# Replacements in a minibinder against a CdiI immunity protein domain

The target was a CdiI immunity protein domain-containing protein from Enterobacterales.

Target sequence: MIEIVSGARILRLSPFERENTPDTPEYDWINTYIEYQLPELKTQFQASFTAGELADLKSDLSAMYQCLLDETDHQDIVFESMENQLNIHFINILHGSVAIELTLRPENSAESVIVKDSFGIDQSYFPALLSGLDEMIHWGK

Starting binder sequence: MTRAEVFEKVDELLEAFMNNGLPAKEAMKQLYKLLKDNGFTSEEISAVMDAFWDAQKEYKKLMAQQ

Co-folded model of the target and the binder:
Amino acid sequence: MIEIVSGARILRLSPFERENTPDTPEYDWINTYIEYQLPELKTQFQASFTAGELADLKSDLSAMYQCLLDETDHQDIVFESMENQLNIHFINILHGSVAIELTLRPENSAESVIVKDSFGIDQSYFPALLSGLDEMIHWGK
Amino acid sequence: MTRAEVFEKVDELLEAFMNNGLPAKEAMKQLYKLLKDNGFTSEEISAVMDAFWDAQKEYKKLMAQQ
Repeated sequence: MIEIVSGARILRLSPFERENTPDTPEYDWINTYIEYQLPELKTQFQASFTAGELADLKSDLSAMYQCLLDETDHQDIVFESMENQLNIHFINILHGSVAIELTLRPENSAESVIVKDSFGIDQSYFPALLSGLDEMIHWGK
Repeated sequence: MTRAEVFEKVDELLEAFMNNGLPAKEAMKQLYKLLKDNGFTSEEISAVMDAFWDAQKEYKKLMAQQ
């Protein structure tokens, strides 16, 4: 499970099922509940991620975390899920801060409501984020 | 099927994914089954699935520029 709390904003990703692709486990599907809430808005929906795209995100965030600890720059990370339901941009800014640009599409269709928001995190969020990604990548194995 | 026939089916599936609203999960599952049922090795399946997904990503970039 991943949980990001930034002020009044809560983003939660809760894996619940794995659909295997034998011989090519990077294309296993991790079915996930997504929750996003703030004082003005609450949304909850189901999404699916491949183990491979989550592993790539974990690798990128691991490198960014090391750069934050070393006080060096890292390029922006762009995660756009294969189902286009969760898009997160991680933007490295000064003094160990990371800006998050979040786009949620509850449905994989052109008719979906689109939720866009921005919030900040810092390097102290990364251990739990990386651990949560690892749990999702290995969920149901 | 022959390899040529399989790749004709892959092209049809890619068009459905790109143009006809087929969800990524459905497309990738159908692609996996097509390749597995026709005797592709794990390495071949991985390579074709990667290329298939890369083609869709490139298409999405092109459409986003309009």

All structures and binding effects described here were predicted by computation, and none was measured.

## The helix 3 periphery and the target's M82 loop

Y59W, in helix 3 of the binder, left predicted binding about the same as in the starting sequence, which remained the reference. Neither tyrosine nor tryptophan held a lasting contact with the target, so the larger ring apparently had nothing new to engage.

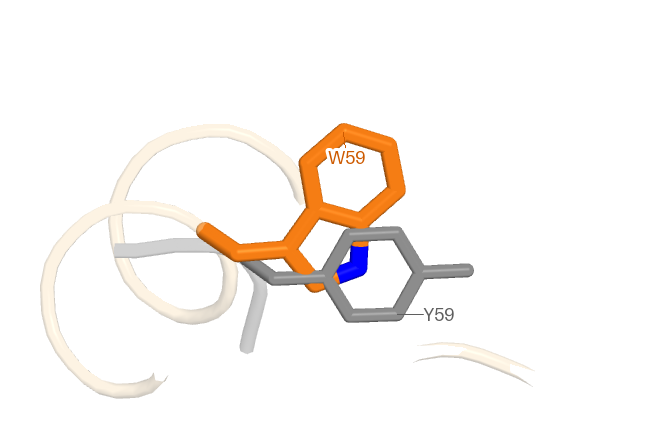
Y59W, with the old side chain in gray and the new one in orange; target residues, blue in close-ups, were too distant to be drawn here. Throughout, dashed lines are the polar contacts of just the one model drawn; the text follows the consensus of the predictions, so the two can differ.

A24I, in helix 2, was predicted to impair binding and was dropped. The alanine had rested against target M82. Isoleucine reached target E83 as well, but the neighboring binder K25 lost its backbone hydrogen bond to E83. The branched side chain probably needed more room than this close approach to the target loop allowed.

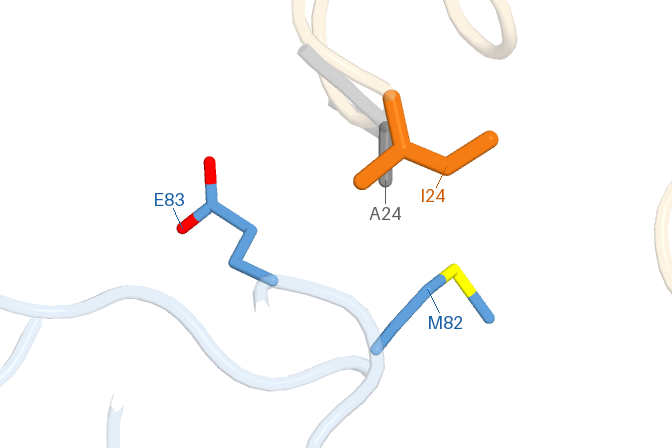
A24I beside target M82 and E83.

A24H + M49T, in helices 2 and 3, gave a large predicted loss, and the reference stood. Binder A24 had lain against target M82, and binder M49 against target Y27. The new design could not be placed reliably on the target, so its contacts could not be read. Crowding by histidine and weaker nonpolar packing by the short, polar threonine were both plausible causes.

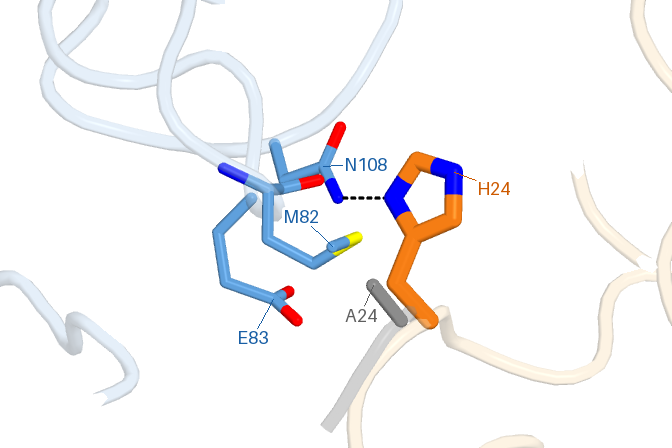
A24H with target M82, E83 and N108.

## The loop before helix 2 and the rim of helix 3

P23S + D54N was predicted to improve binding, and this design became the reference. In the binder loop before helix 2, serine only grazed target E83 and N108, as proline had. Position 54, in helix 3, had no persistent partner before or after. The contacts therefore did not explain the gain. A freer loop backbone or less negative charge near an acidic target could have helped, but neither replacement was tested alone.

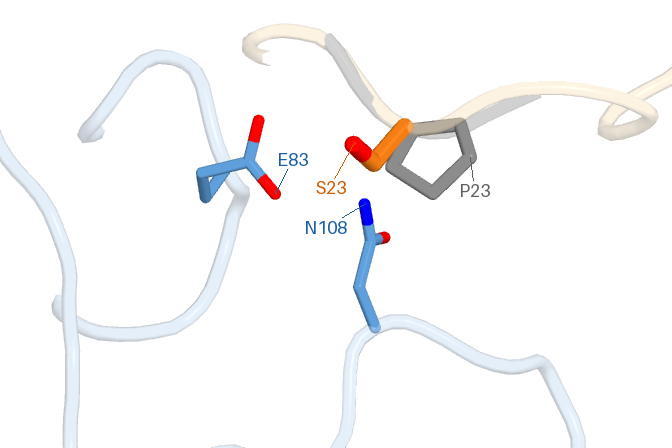
P23S near target E83 and N108.

S46A, in helix 3, made no appreciable difference to predicted binding and was not kept. The serine had formed a hydrogen bond with target E26, whereas alanine merely brushed target T24 and E26. That bond seemed dispensable, perhaps because water could satisfy the glutamate about as well.

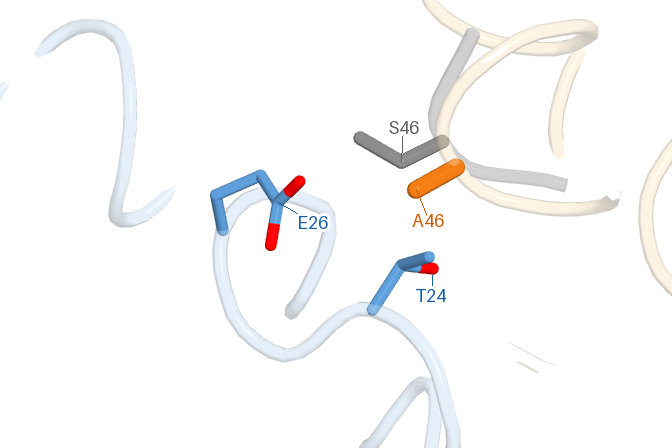
S46A with target T24 and E26.

S23T + K57A came out level with the reference by the score, so binder S23 and K57 stayed. Threonine, with its extra methyl group, settled against target N108, while position 57 in helix 3 had no stable contact as either lysine or alanine. Binder M49 also gained a backbone hydrogen bond to target Y27. These added contacts brought no net predicted benefit.

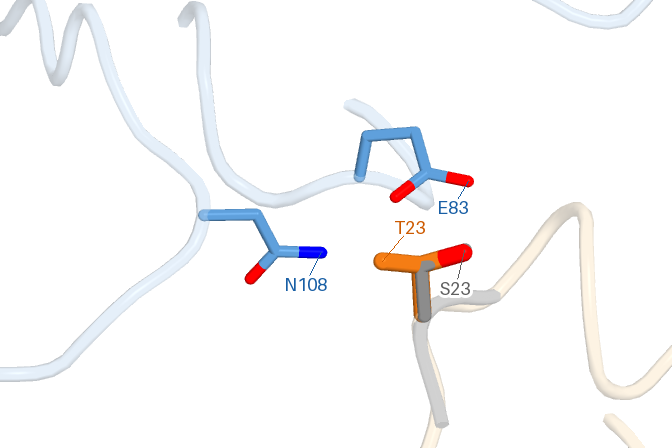
S23T next to target E83 and N108.

## Around the target loop from T21 to Y27

D50R + K60R, both in helix 3, was expected to reduce affinity and was set aside. Binder D50 had been hydrogen-bonded to target Y27. Arginine gave up that bonding, lay along target E26 and formed salt bridges with target E26 and D56. At position 60, lysine had only skimmed target N84, while arginine packed against it and hydrogen-bonded to the backbone of target S81 and M82.

The interface also shifted elsewhere. Binder K29 and Y32 gained packing with target Y27, and binder M49 with target E26. However, K29 lost its salt bridge to target E19, and Y32 lost its packing with target P22 and its hydrogen bond to target D23. The disturbance along helix 2 may have outweighed the new pairings, though it could not be assigned to either arginine.

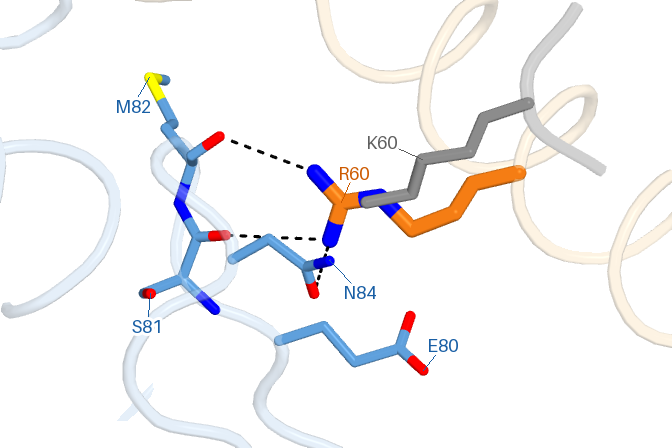
K60R with target E80, S81, M82 and N84.

Y32F + D50W was predicted to diminish binding sharply, and neither replacement was retained. Binder Y32, in helix 2, had set its ring against target T21 and P22 and hydrogen-bonded to the P22 backbone and to target D23. Phenylalanine, lacking the hydroxyl, kept only the packing. At position 50, tryptophan exchanged the aspartate's hydrogen bonding with target Y27 for a glancing contact. Binder S42 also lost its hydrogen bond to D23. Both replacements removed polar links to the same target loop, and either could have driven the loss.

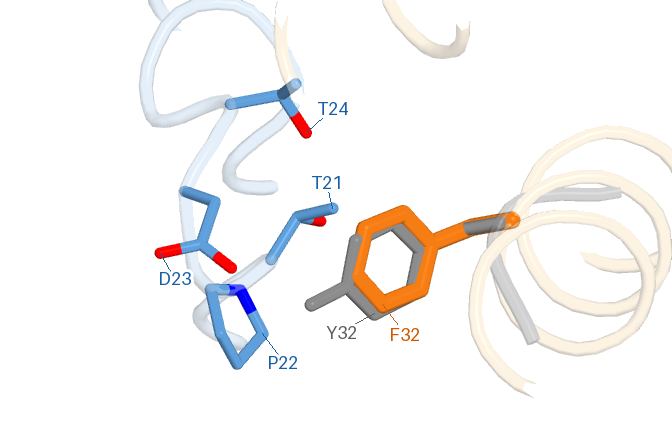
Y32F against target T21, P22, D23 and T24.

Y32V, made alone, was far inferior to the reference by the score and was discarded. Valine still touched target T21, but the packing with target P22 and the tyrosine's hydrogen bonds were gone. Binder S42 again lost its bond to target D23. Since that happened in both designs lacking Y32, the tyrosine probably helped position this loop for other binder residues.

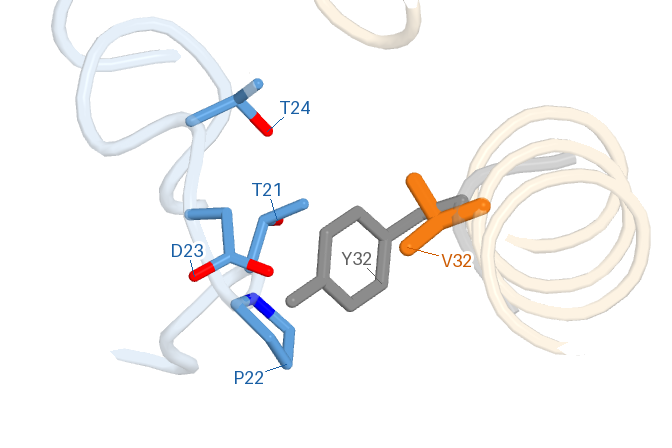
Y32V against target T21, P22, D23 and T24.

## The surface of helix 3 and the patch around target M82

A47E, in helix 3, produced a predicted gain and joined P23S + D54N in the reference. Neither alanine nor glutamate made a sustained contact with the target, so the contacts offered no explanation. An effect on the binder's own helix was possible. The result also argued against a simple rule that less negative charge always suited this target.

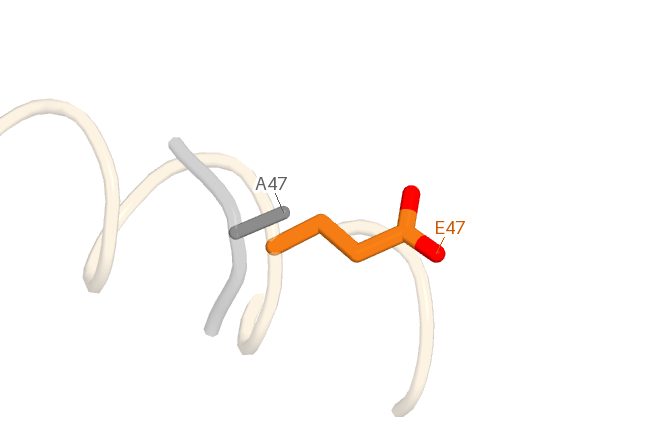
A47E, with no target residue near enough to be drawn.

Q56L, farther along helix 3, was expected to enhance affinity and was carried into the reference. Glutamine and leucine both packed against target M82, and in the new design binder K25 also gained packing with target S48. The partner at position 56 was unchanged, but the chemistry differed: a nonpolar leucine probably matched the methionine side chain better than a polar amide did. Leucine's preference for helices may have contributed too.

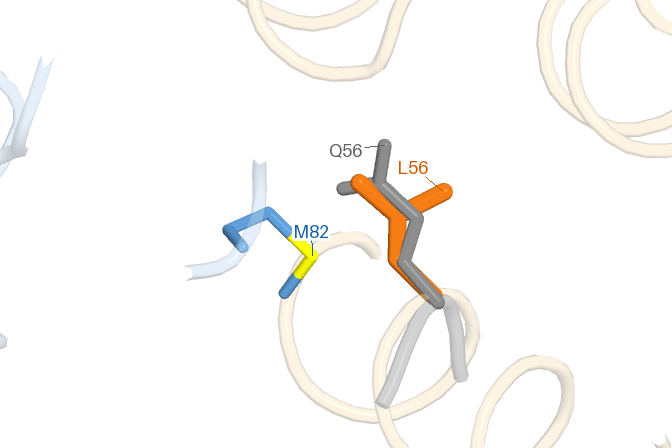
Q56L beside target M82.

A24M, in helix 2, brought a predicted loss, and alanine was kept. Methionine retained contact with target M82 and extended to target W29, but lacked the backbone hydrogen bond that A24 made to target E83 in this reference. Binder L56 came away from M82, binder W53 left target E53, and binder M49 traded target T21 for T24. As with isoleucine, a larger residue here appeared to gain contact at its neighbors' expense.

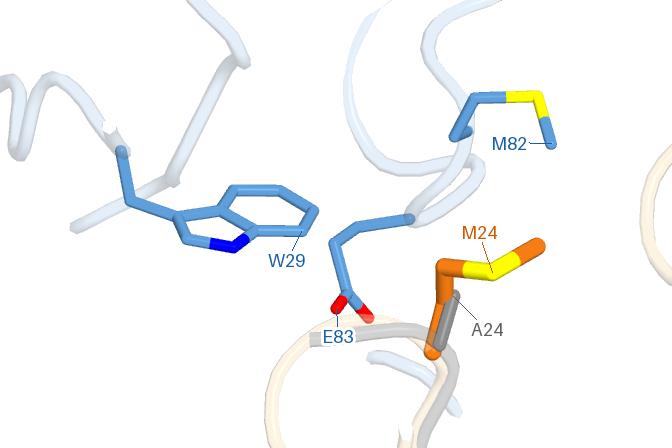
A24M among target W29, M82 and E83.

## Contacts with target D23, Y27 and the adjoining strands

I45T + M49V, both in helix 3, was predicted to impair binding and was not adopted. Binder I45 had leaned on target D23, whereas threonine held no regular contact. Binder M49 had spanned target T21 and Y27, whereas valine reached only Y27.

Elsewhere, binder Y32 lost its packing and hydrogen bond with D23 and bonded to target T24 instead, and binder M28 lost contact with target W29. A new hydrogen bond from binder S23 to target E83 did not compensate. The smaller side chains probably supported the target loop less well, though their separate effects were unknown.

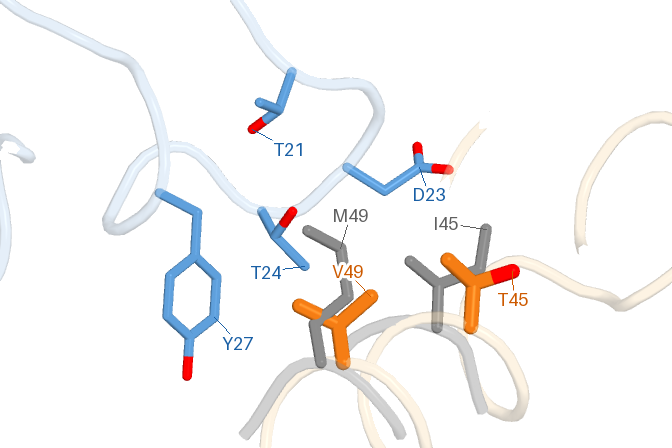
I45T + M49V with target T21, D23, T24 and Y27.

With K25H, in helix 2, predicted binding was essentially unchanged, and the reference kept its lysine. K25 had formed a salt bridge with target E19 and hydrogen bonds with target N31 and S48. Histidine hydrogen-bonded to E19 and S48, and preserved the packing against target W29 and S48 and the backbone bond to target E83. Binder K29 gained packing with E19, while binder M49 lost target T21. The salt bridge seemed replaceable when another polar side chain served most of the same partners.

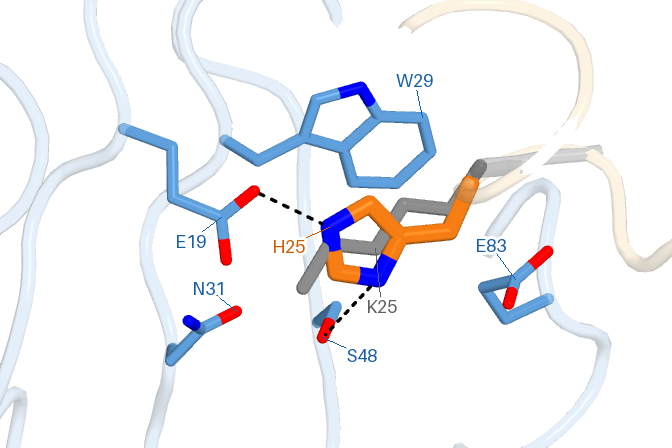
K25H with target E19, W29, N31, S48 and E83.

## Helix 3 and the target loop from S81 to N84

F52M, in helix 3, was neutral by the score and was not taken forward. Neither side chain engaged the target consistently. Binder K25 picked up packing with target E83, and binder M49 lost it with target T21. One sizable nonpolar residue apparently stood in adequately for another.

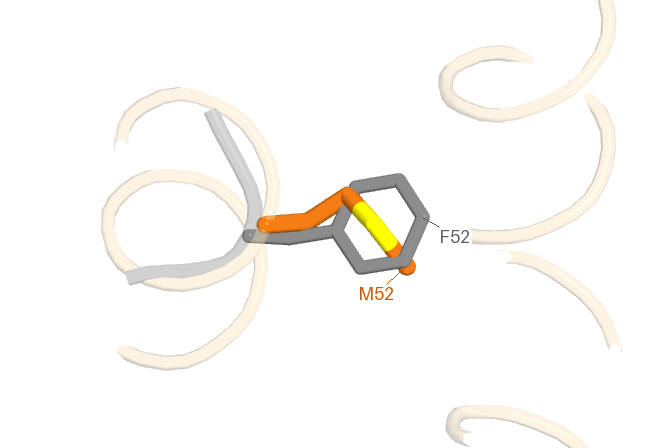
F52M, with no target residue within drawing distance.

K60F, also in helix 3, was expected to reduce affinity, so the lysine stayed. In this reference, K60 lay against target M82 and hydrogen-bonded to the backbone of target S81 and M82. Phenylalanine preserved the packing, but its ring could not donate hydrogen bonds to backbone carbonyls, which likely accounted for the loss.

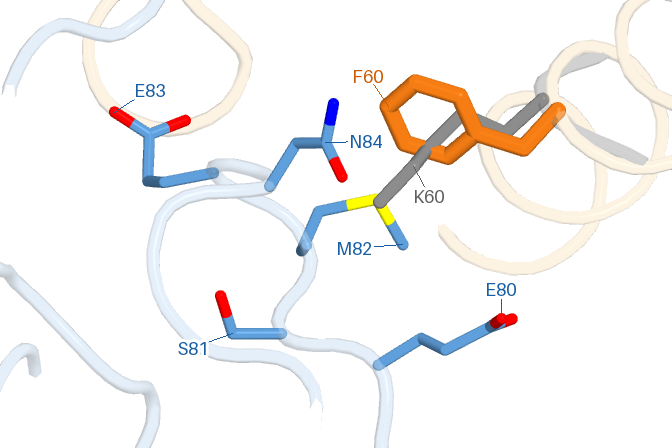
K60F with target E80, S81, M82, E83 and N84.

## The whole interface

The best design carried P23S + A47E + D54N + Q56L. It was far superior to the starting sequence by the score, and its interface was modelled with confidence.

Final binder sequence: MTRAEVFEKVDELLEAFMNNGLSAKEAMKQLYKLLKDNGFTSEEISEVMDAFWNALKEYKKLMAQQ

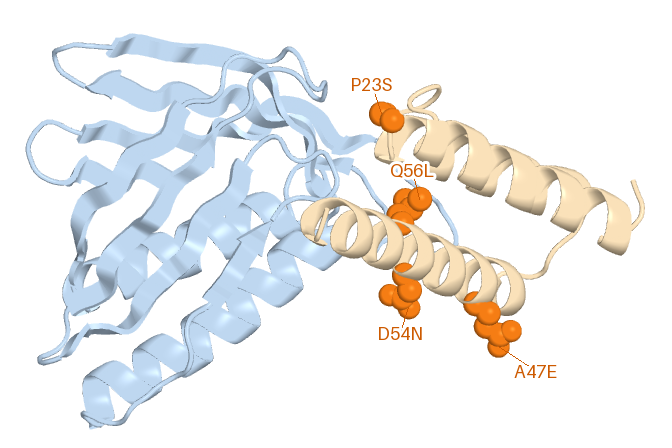
The final complex, with the target in pale blue, the binder in pale orange and the side chains of P23S + A47E + D54N + Q56L as orange spheres.

The predictions favored a binder that held the target's T21 to Y27 loop with both packing and hydrogen bonds. Binder position 32 called for tyrosine, with its ring and hydroxyl, supported by binder K36 and S42 at target D23. Sizable nonpolar residues at binder positions 45 and 49 and a hydrogen-bonding aspartate at 50 were also preferred, although that evidence came only from paired replacements.

Around target M82, the predictions favored a small alanine at binder position 24, a nonpolar leucine at 56 and a lysine able to reach the target backbone at 60. Binder M28 and W53, never varied, covered target Y27 and W29. Near target E19, which paired with binder K29, position 25 accepted either lysine or histidine as a polar partner. At the periphery, E47 and the pair S23 and N54 were favored in the binder for reasons the contacts did not reveal.

The changes to avoid, by these predictions, were added bulk at binder position 24, loss of the tyrosine at 32, smaller residues at 45 and 49 together, phenylalanine at 60, and arginines at both 50 and 60.